The target is a bacterial nucleotidyltransferase, or possibly one domain of it. The site is a helical surface with a neighbouring loop, and the binder is an 85-residue minibinder.

Target sequence: MEGKNSRWQFRLKSHSDALASIEEIIPRYKDLNELEKDGLVQRFEFTVELVWKVMQDYLRETGYQGLSGPRPVIIQMGADGLIDPFMWNEILSTRNELSHIYDEDRSREHLDHIIFDYIPTLQQFQNKMLNLV

Starting binder: PREPYYRNIFKLLQKYLKKYAGPKNDKKAEKAFDKLVKEYDELEEDEDEDDDDWDEKEEKKDQKFFDAAWELLNALMKLKKKLKQ

Folding the sequences together gives this model.
Amino acid sequence: MEGKNSRWQFRLKSHSDALASIEEIIPRYKDLNELEKDGLVQRFEFTVELVWKVMQDYLRETGYQGLSGPRPVIIQMGADGLIDPFMWNEILSTRNELSHIYDEDRSREHLDHIIFDYIPTLQQFQNKMLNLV
Amino acid sequence: PREPYYRNIFKLLQKYLKKYAGPKNDKKAEKAFDKLVKEYDELEEDEDEDDDDWDEKEEKKDQKFFDAAWELLNALMKLKKKLKQ
Repeated sequence: MEGKNSRWQFRLKSHSDALASIEEIIPRYKDLNELEKDGLVQRFEFTVELVWKVMQDYLRETGYQGLSGPRPVIIQMGADGLIDPFMWNEILSTRNELSHIYDEDRSREHLDHIIFDYIPTLQQFQNKMLNLV
Repeated sequence: PREPYYRNIFKLLQKYLKKYAGPKNDKKAEKAFDKLVKEYDELEEDEDEDDDDWDEKEEKKDQKFFDAAWELLNALMKLKKKLKQ
């Protein structure tokens, strides 16, 4: 039986699983059909939802109070030197925009940024947090 | 506990303001910073809350501070992109 881990470490596992599901698809990005591209966007949205909650759990474990929602969490993580708040502002803004798009063509306009900018940033965050364990 | 982390956020955003807006005297970013200063000062003024509704009052002050901080970050991001060129 696995020993007790902190809440942010447990949630990091869920985030890592979600990120891995995207990483499996990246090598064949050019060959994805439209349904697969839509699925990739949805996996990105879910992964971003998990990651700011990892940040929230981490900050609260170190003693911070409040931090209700992703914006305070991202700002505080940036102030603590753990993330680039400009890049994560862009990631959150993209995720929020995607949740309101009904047009698949507009959603797919973000795919290059997701694959080439945002996923590497999520991978860097995952590695940073794993090194804190 | 609340004072130390608000101060770190304020210092970070002030540093970004000087870096990205200072040479150009960008009025939009400086207006957003003035809002942040106002909200930060209000957090420092009310630290002796003992009644049952202070958590809701403090949550509203937190929200105003972070909204101002996010607005300033957005303004600075636009300036950062312009200076990249």

The target's loop runs from G63 to S68, and its helices display nonpolar P72, I75, A79, P85 and F86 among polar residues such as Q76, N89 and E90. The binder faces them mainly with helices 1 and 3. Every structure and outcome here is computed, not measured. Each trial makes replacements in the running best, initially the starting binder, and they carry forward only if the prediction improves.

Trial 1 changes Y to L at position 16, M to F at position 77 and K to F at position 80. All three original residues touch target F86, with binder Y16 also reaching target P85 and binder M77 reaching target N89. With these replacements, binding is expected to decrease relative to the running best. The new side chains still meet target F86, and position 77 trades target N89 for E90. Binder R2 gains contacts with target Y64 and D80, but positions 16 and 73 both lose target P85, which may be part of the cost.

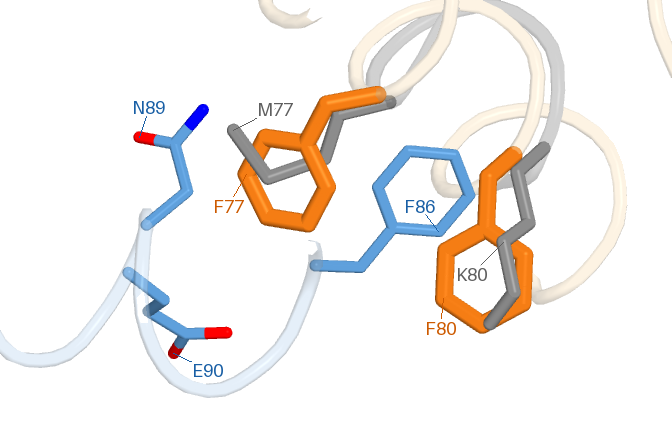
M to F at position 77 and K to F at position 80, with old side chains gray, new ones orange, and target F86, N89 and E90 blue. Here and below, any dashes link polar atoms that lie close in one sampled model; the text goes by what most predictions agree on, which may be fewer bonds.

Trial 2 changes R to K at position 2, I to L at position 9 and W to G at position 70. Binder R2 has no stable partner, I9 rests on target I75 and Q76, and binder W70 spans target R71, I74, I75, N89 and L92. The variant is predicted to bind far less strongly than the running best. It cannot be placed reliably on the target. Removing the broad tryptophan ring is the likeliest cause, and glycine also tends to destabilize helices.

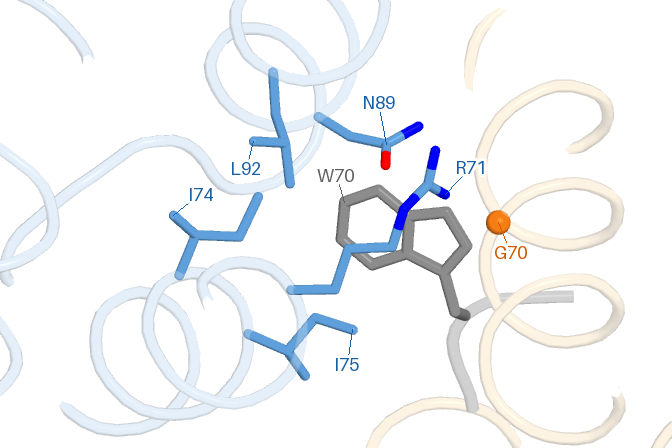
W to G at position 70, with target R71, I74, I75, N89 and L92.

Trial 3 alters helix 3: A to I at position 69, L to N at position 73 and N to M at position 74. The alanine grazes target I75, the leucine lies against target P85, F86 and N89, and the asparagine hydrogen-bonds to that same N89. Following these replacements, the binder is modelled as binding much more weakly. No dependable arrangement emerges, so crowding, lost nonpolar packing and a lost hydrogen bond all remain possible causes.

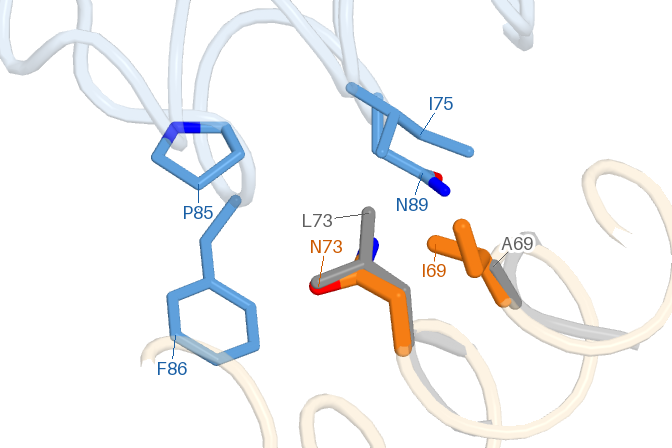
L to N at position 73 and A to I at position 69, overlaid on the earlier pose beside target I75, P85, F86 and N89.

Trial 4 changes N to V at position 8, Y to W at position 16 and K to L at position 80. Binder N8 makes no lasting contact, while Y16 touches target P85 and shares target F86 with binder K80. Predicted binding strength seems far lower than for the running best. The binder's placement is uncertain, leaving no contacts to explain the drop, though tryptophan may be too bulky here.

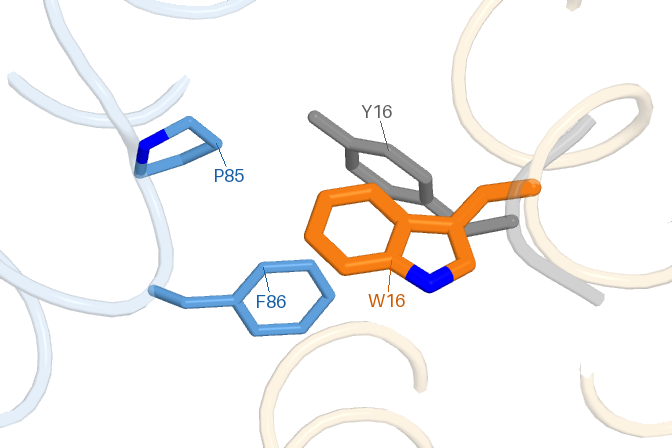
Y to W at position 16, overlaid on the earlier pose beside target P85 and F86.

Trial 5 changes I to V at position 9, which contacts target I75 and Q76, and A to T at position 69, which brushes target I75. Computed binding remains comparable. Both new residues keep those contacts, although binder F66 loses target I75. These small changes of shape appear tolerated, but neither is kept.

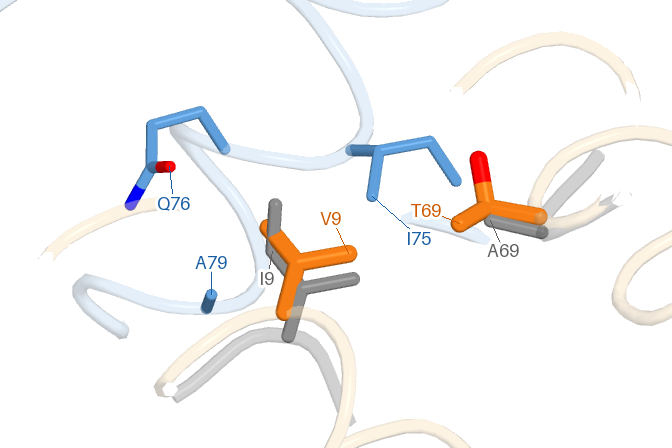
I to V at position 9 and A to T at position 69, with target I75, Q76 and A79.

Trial 6 changes E to D at position 56, D to Q at position 62 and F to Y at position 66. Only the phenylalanine has regular partners, target L67, P72 and I75. The replacements are predicted to make the binder bind better, and all three carry forward. Binder Y66 preserves the ring's packing and adds a hydrogen bond to target Q76, while binder Q62, longer than aspartate and able to donate hydrogen bonds, reaches the backbone of target Q65 and L67. Binder W54 and A69 also settle against target G66 and I75, respectively. The new hydrogen bonds plausibly explain the gain, though their shares cannot be separated.

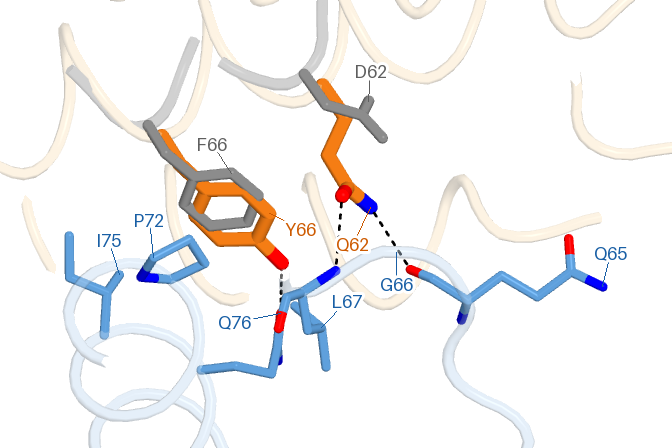
F to Y at position 66 and D to Q at position 62, with target Q65, L67, P72, I75 and Q76.

Trial 7 changes P to Q at position 4, which has no consistent contact, and M to N at position 77, which leans on target F86 and N89. Once these are made, binding is expected to increase, giving a new running best. Binder N77 still touches target F86 and now hydrogen-bonds to its backbone and to target N89. Binder K81 gains a salt bridge with target E90. Since binder Q4 remains unengaged, the short amide at position 77 is the likelier contributor.

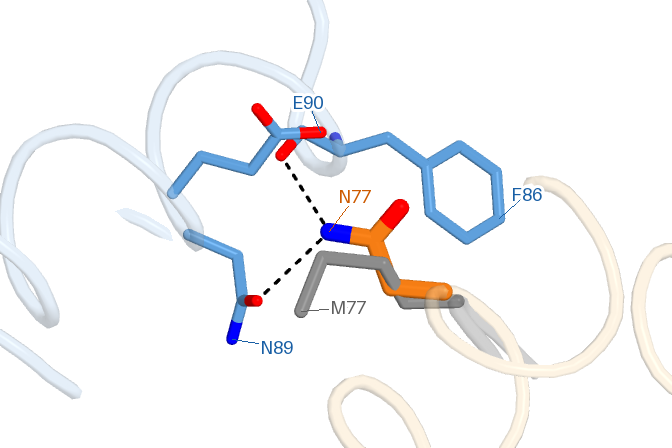
M to N at position 77, with target F86, N89 and E90.

Trial 8 changes I to Y at position 9, L to Y at position 12 and K to A at position 80. The isoleucine touches target I75 and Q76, the leucine target A79, and the lysine target F86. The variant is predicted to bind much less strongly than the running best. Binder Y9 meets target I75 and A79, binder Y12 shifts to target P85 and F86, and binder A80 loses contact. Binder Y16 and Y20 give up target P85 and F86, respectively, suggesting that the added rings displace existing packing.

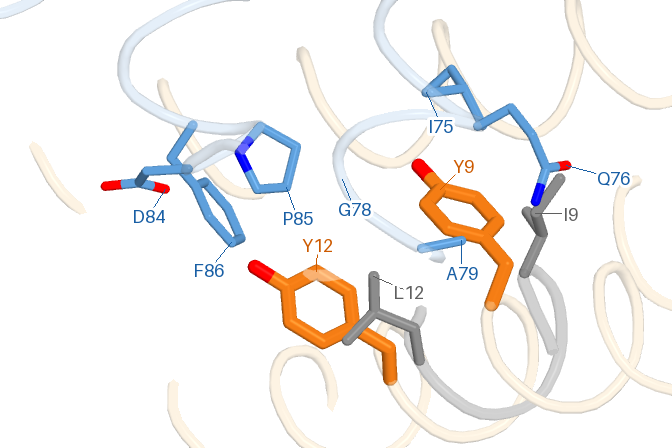
I to Y at position 9 and L to Y at position 12, with target I75, Q76, A79, P85 and F86.

Trial 9 changes D to A at position 51, a loop position without a regular partner, and K to R at position 80, which lies against target F86. Afterwards, the binder is expected to bind about as strongly as before. Arginine keeps the contact, probably because it offers a hydrocarbon stem much like lysine's.

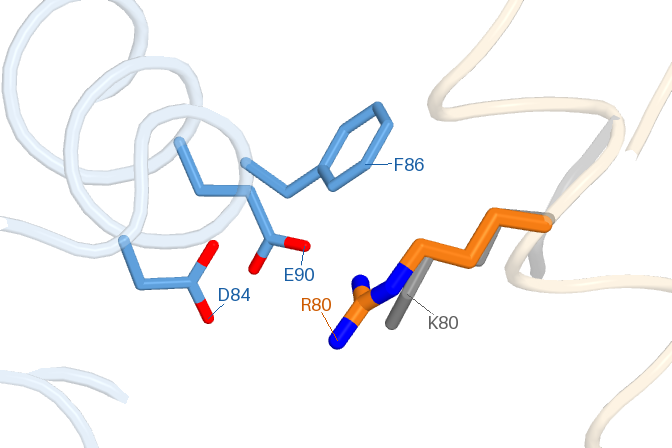
K to R at position 80, with target D84, F86 and E90.

Trial 10 changes Y to L at position 5, I to V at position 9 and E to D at position 59. The tyrosine touches target Y64, the isoleucine target I75 and Q76, and the glutamate nothing consistently. Modelled binding strength seems roughly level with the running best. Binder L5 keeps target Y64 and picks up Q76, while binder V9 retains only target I75, so the shifts may offset each other.

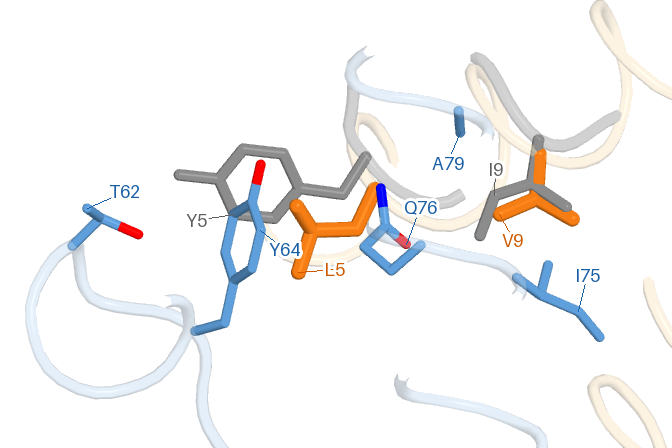
I to V at position 9 and Y to L at position 5, with target Y64, I75 and Q76.

Trial 11 changes Y to F at position 5, Y to I at position 16 and Q to M at position 63. Position 5 contacts target Y64, position 16 covers target P85 and F86, and position 63 skims target S68. Predicted binding deteriorates. Binder F5 keeps its partner and M63 finds target P72, but binder I16 misses target P85. Leucine did the same, which suggests that a ring covers this patch better.

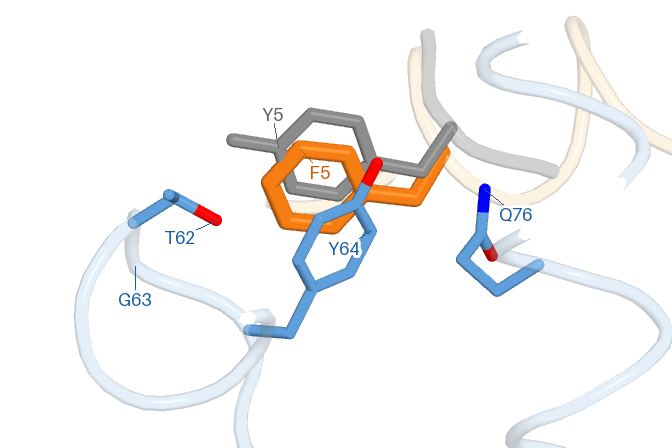
Y to F at position 5, with target T62, G63, Y64 and Q76.

Trial 12 changes R to S at position 2, Y to F at position 16 and W to A at position 54. Here the arginine hydrogen-bonds to target Q65, the tyrosine covers target P85 and F86, and the tryptophan has no persistent contact. The replacements make little difference to predicted binding. Binder S2 loses the hydrogen bond and A54 is unengaged, while F16 keeps both partners. The ring at position 16 therefore seems to matter more than its hydroxyl.

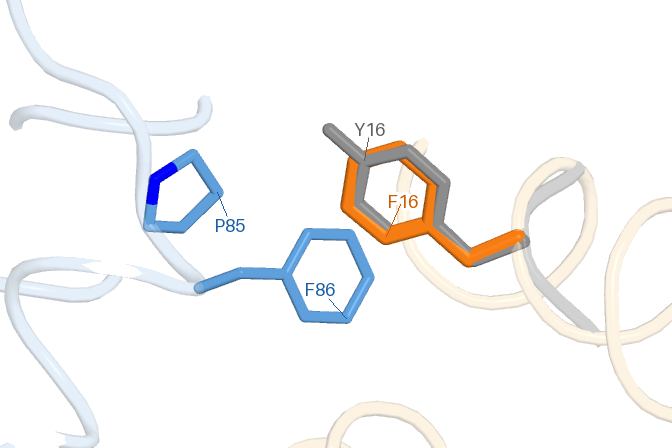
Y to F at position 16, with target P85 and F86.

Trial 13 changes I to T at position 9, W to D at position 70 and L to N at position 73. Between them, the original residues cover much of the target's helical face, including I74, I75, P85, F86 and L92. For this variant, binding is expected to decrease sharply relative to the running best. No trustworthy complex is obtained, probably because smaller polar groups cannot substitute for so much hydrophobic surface.

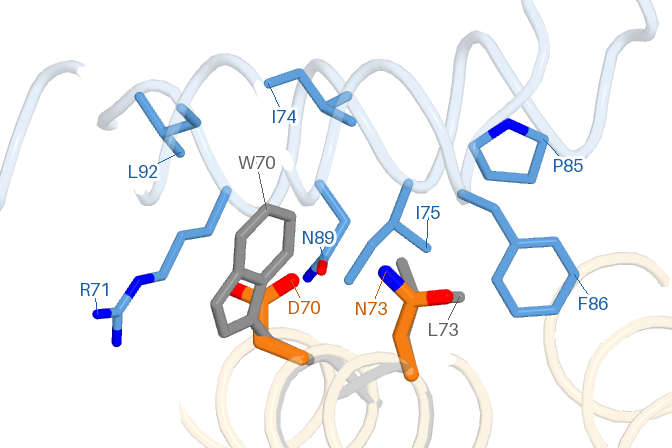
W to D at position 70 and L to N at position 73, overlaid on the earlier pose beside target R71, I75, F86 and N89.

Trial 14 changes L to N at position 12, Y to H at position 20 and L to N at position 73. Position 12 touches target A79, position 20 target F86, and position 73 target P85, F86 and N89. The variant is computed to bind far less strongly than the running best. The asparagines hydrogen-bond to the backbone of target A79 and P85, but binder H20 hardly reaches target F86. Binder Y16 loses target P85, and binder N77 switches a hydrogen bond from target N89 to E90. The added bonds apparently cannot repay the lost nonpolar packing.

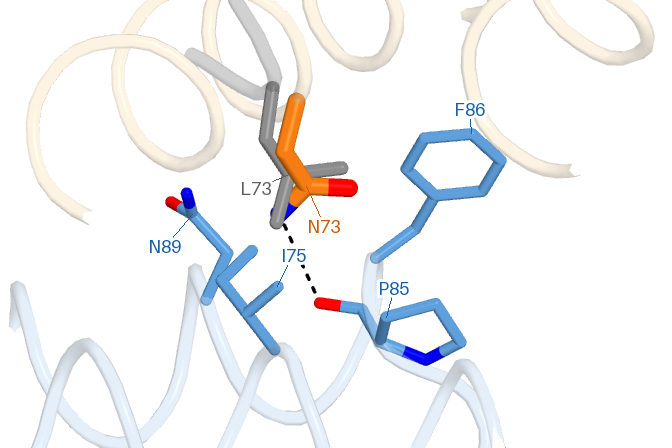
L to N at position 73, with target I75, P85, F86 and N89.

Trial 15 changes Y to N at position 5, I to V at position 9 and K to A at position 84. The tyrosine rests on target Y64, the isoleucine on target I75 and Q76, and the lysine has no regular partner. Following these replacements, the binder is predicted to bind more strongly, and all three are kept. Binder N5 retains target Y64 and uses its own backbone to hydrogen-bond to target Q76, while binder V9 adds target A79. Binder R2 now touches target G63, and binder Q4 meets target Y64 and bonds to the backbone of Q65. Since earlier variants carrying V9 brought no gain, a better fit between the loops is a plausible explanation.

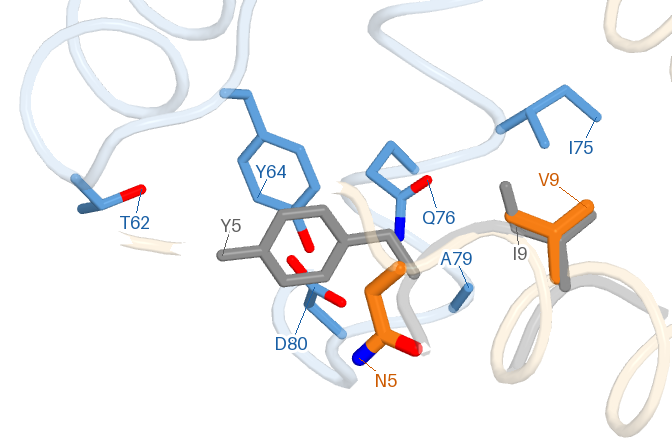
I to V at position 9 and Y to N at position 5, with target Y64, I75, Q76 and A79.

Trial 16 changes L to R at position 12, which contacts target A79, and W to D at position 70, which spans target R71, I74, I75, N89 and L92. Predicted binding strength seems much lower than for the running best. Binder R12 keeps target A79 and bonds to its backbone. Binder D70 forms a salt bridge with target R71 but loses the ring's other partners, and the recently gained loop contacts disappear. A charge pair seems a poor exchange for broad packing.

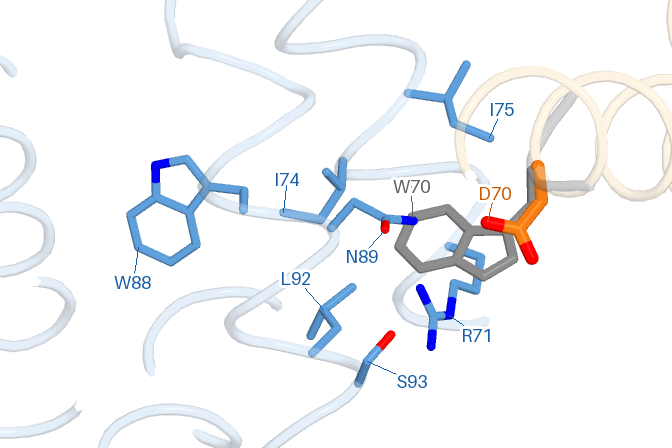
W to D at position 70, with target R71, I74, I75, N89 and L92.

Trial 17 changes Y to R at position 20, which touches target F86, and Q to G at position 62, which bonds to the backbone of target Q65 and L67. Modelled binding deteriorates. Arginine still reaches target F86, but glycine makes no lasting contact, and binder R2 and Q4 also lose contacts with the target loop. A looser hold on that loop is the likely cost.

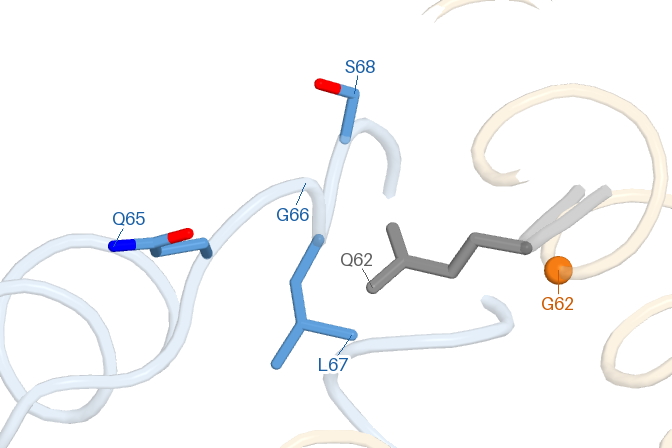
Q to G at position 62, with target Q65, G66, L67 and S68.

Trial 18 changes N to W at position 8, Y to V at position 16 and W to E at position 70. The asparagine only grazes target Q76, A79 and D80, the tyrosine covers target P85 and F86, and the tryptophan lies across the patch around target I74, I75 and L92. The replacements are predicted to make binding far worse. The complex is too uncertain to interpret, but losing both original rings is a reasonable explanation.

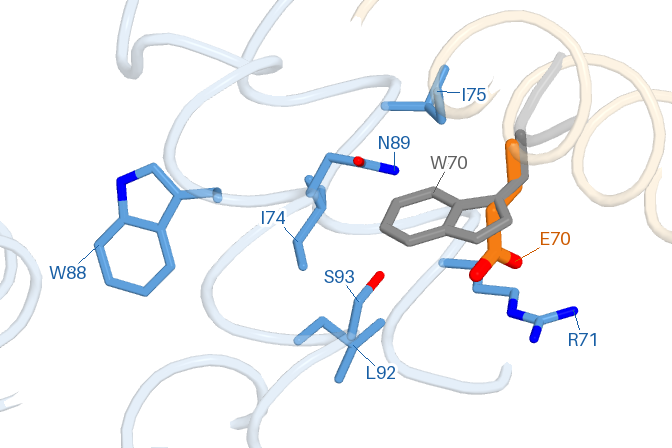
W to E at position 70, overlaid on the earlier pose beside target R71, I74, I75, N89 and L92.

The overall best design combines the replacements of trials 6, 7 and 15, and is predicted to bind far better than the starting binder, with a confidently modelled interface.

Final binder: PREQNYRNVFKLLQKYLKKYAGPKNDKKAEKAFDKLVKEYDELEEDEDEDDDDWDDKEEKKQQKFYDAAWELLNALNKLKKKLAQ

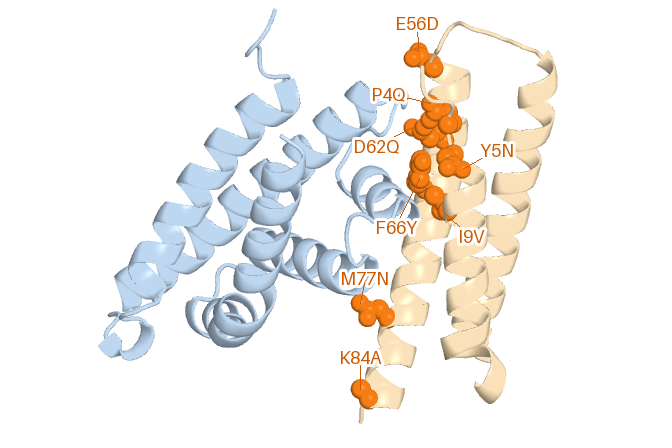
The final complex, with the target pale blue, the binder pale orange and side chains that differ from the start as orange spheres.

For this target, the predictions favor a hydrophobic centre with hydrogen bonds around it, although each position's role is inferred from grouped replacements. The centre calls for tryptophan at binder position 70, leucine at 73, and modest aliphatic side chains at 9 and 12, facing target I75 and A79. Target P85 and F86 suit tyrosine or phenylalanine at position 16, supported by tyrosine at 20 and lysine or arginine at 80.

Around that centre, the predictions favor glutamine at position 62 for the target loop's backbone, tyrosine at 66 for target Q76, asparagine at 77 for target F86 and N89, and binder Q4 and N5 beside target Y64. They disfavor glycine or acidic residues at position 70, asparagine at 73, aliphatic residues or tryptophan at 16, and bulky rings at 9 and 12 together. New polar contacts appear to help when they leave the central packing intact.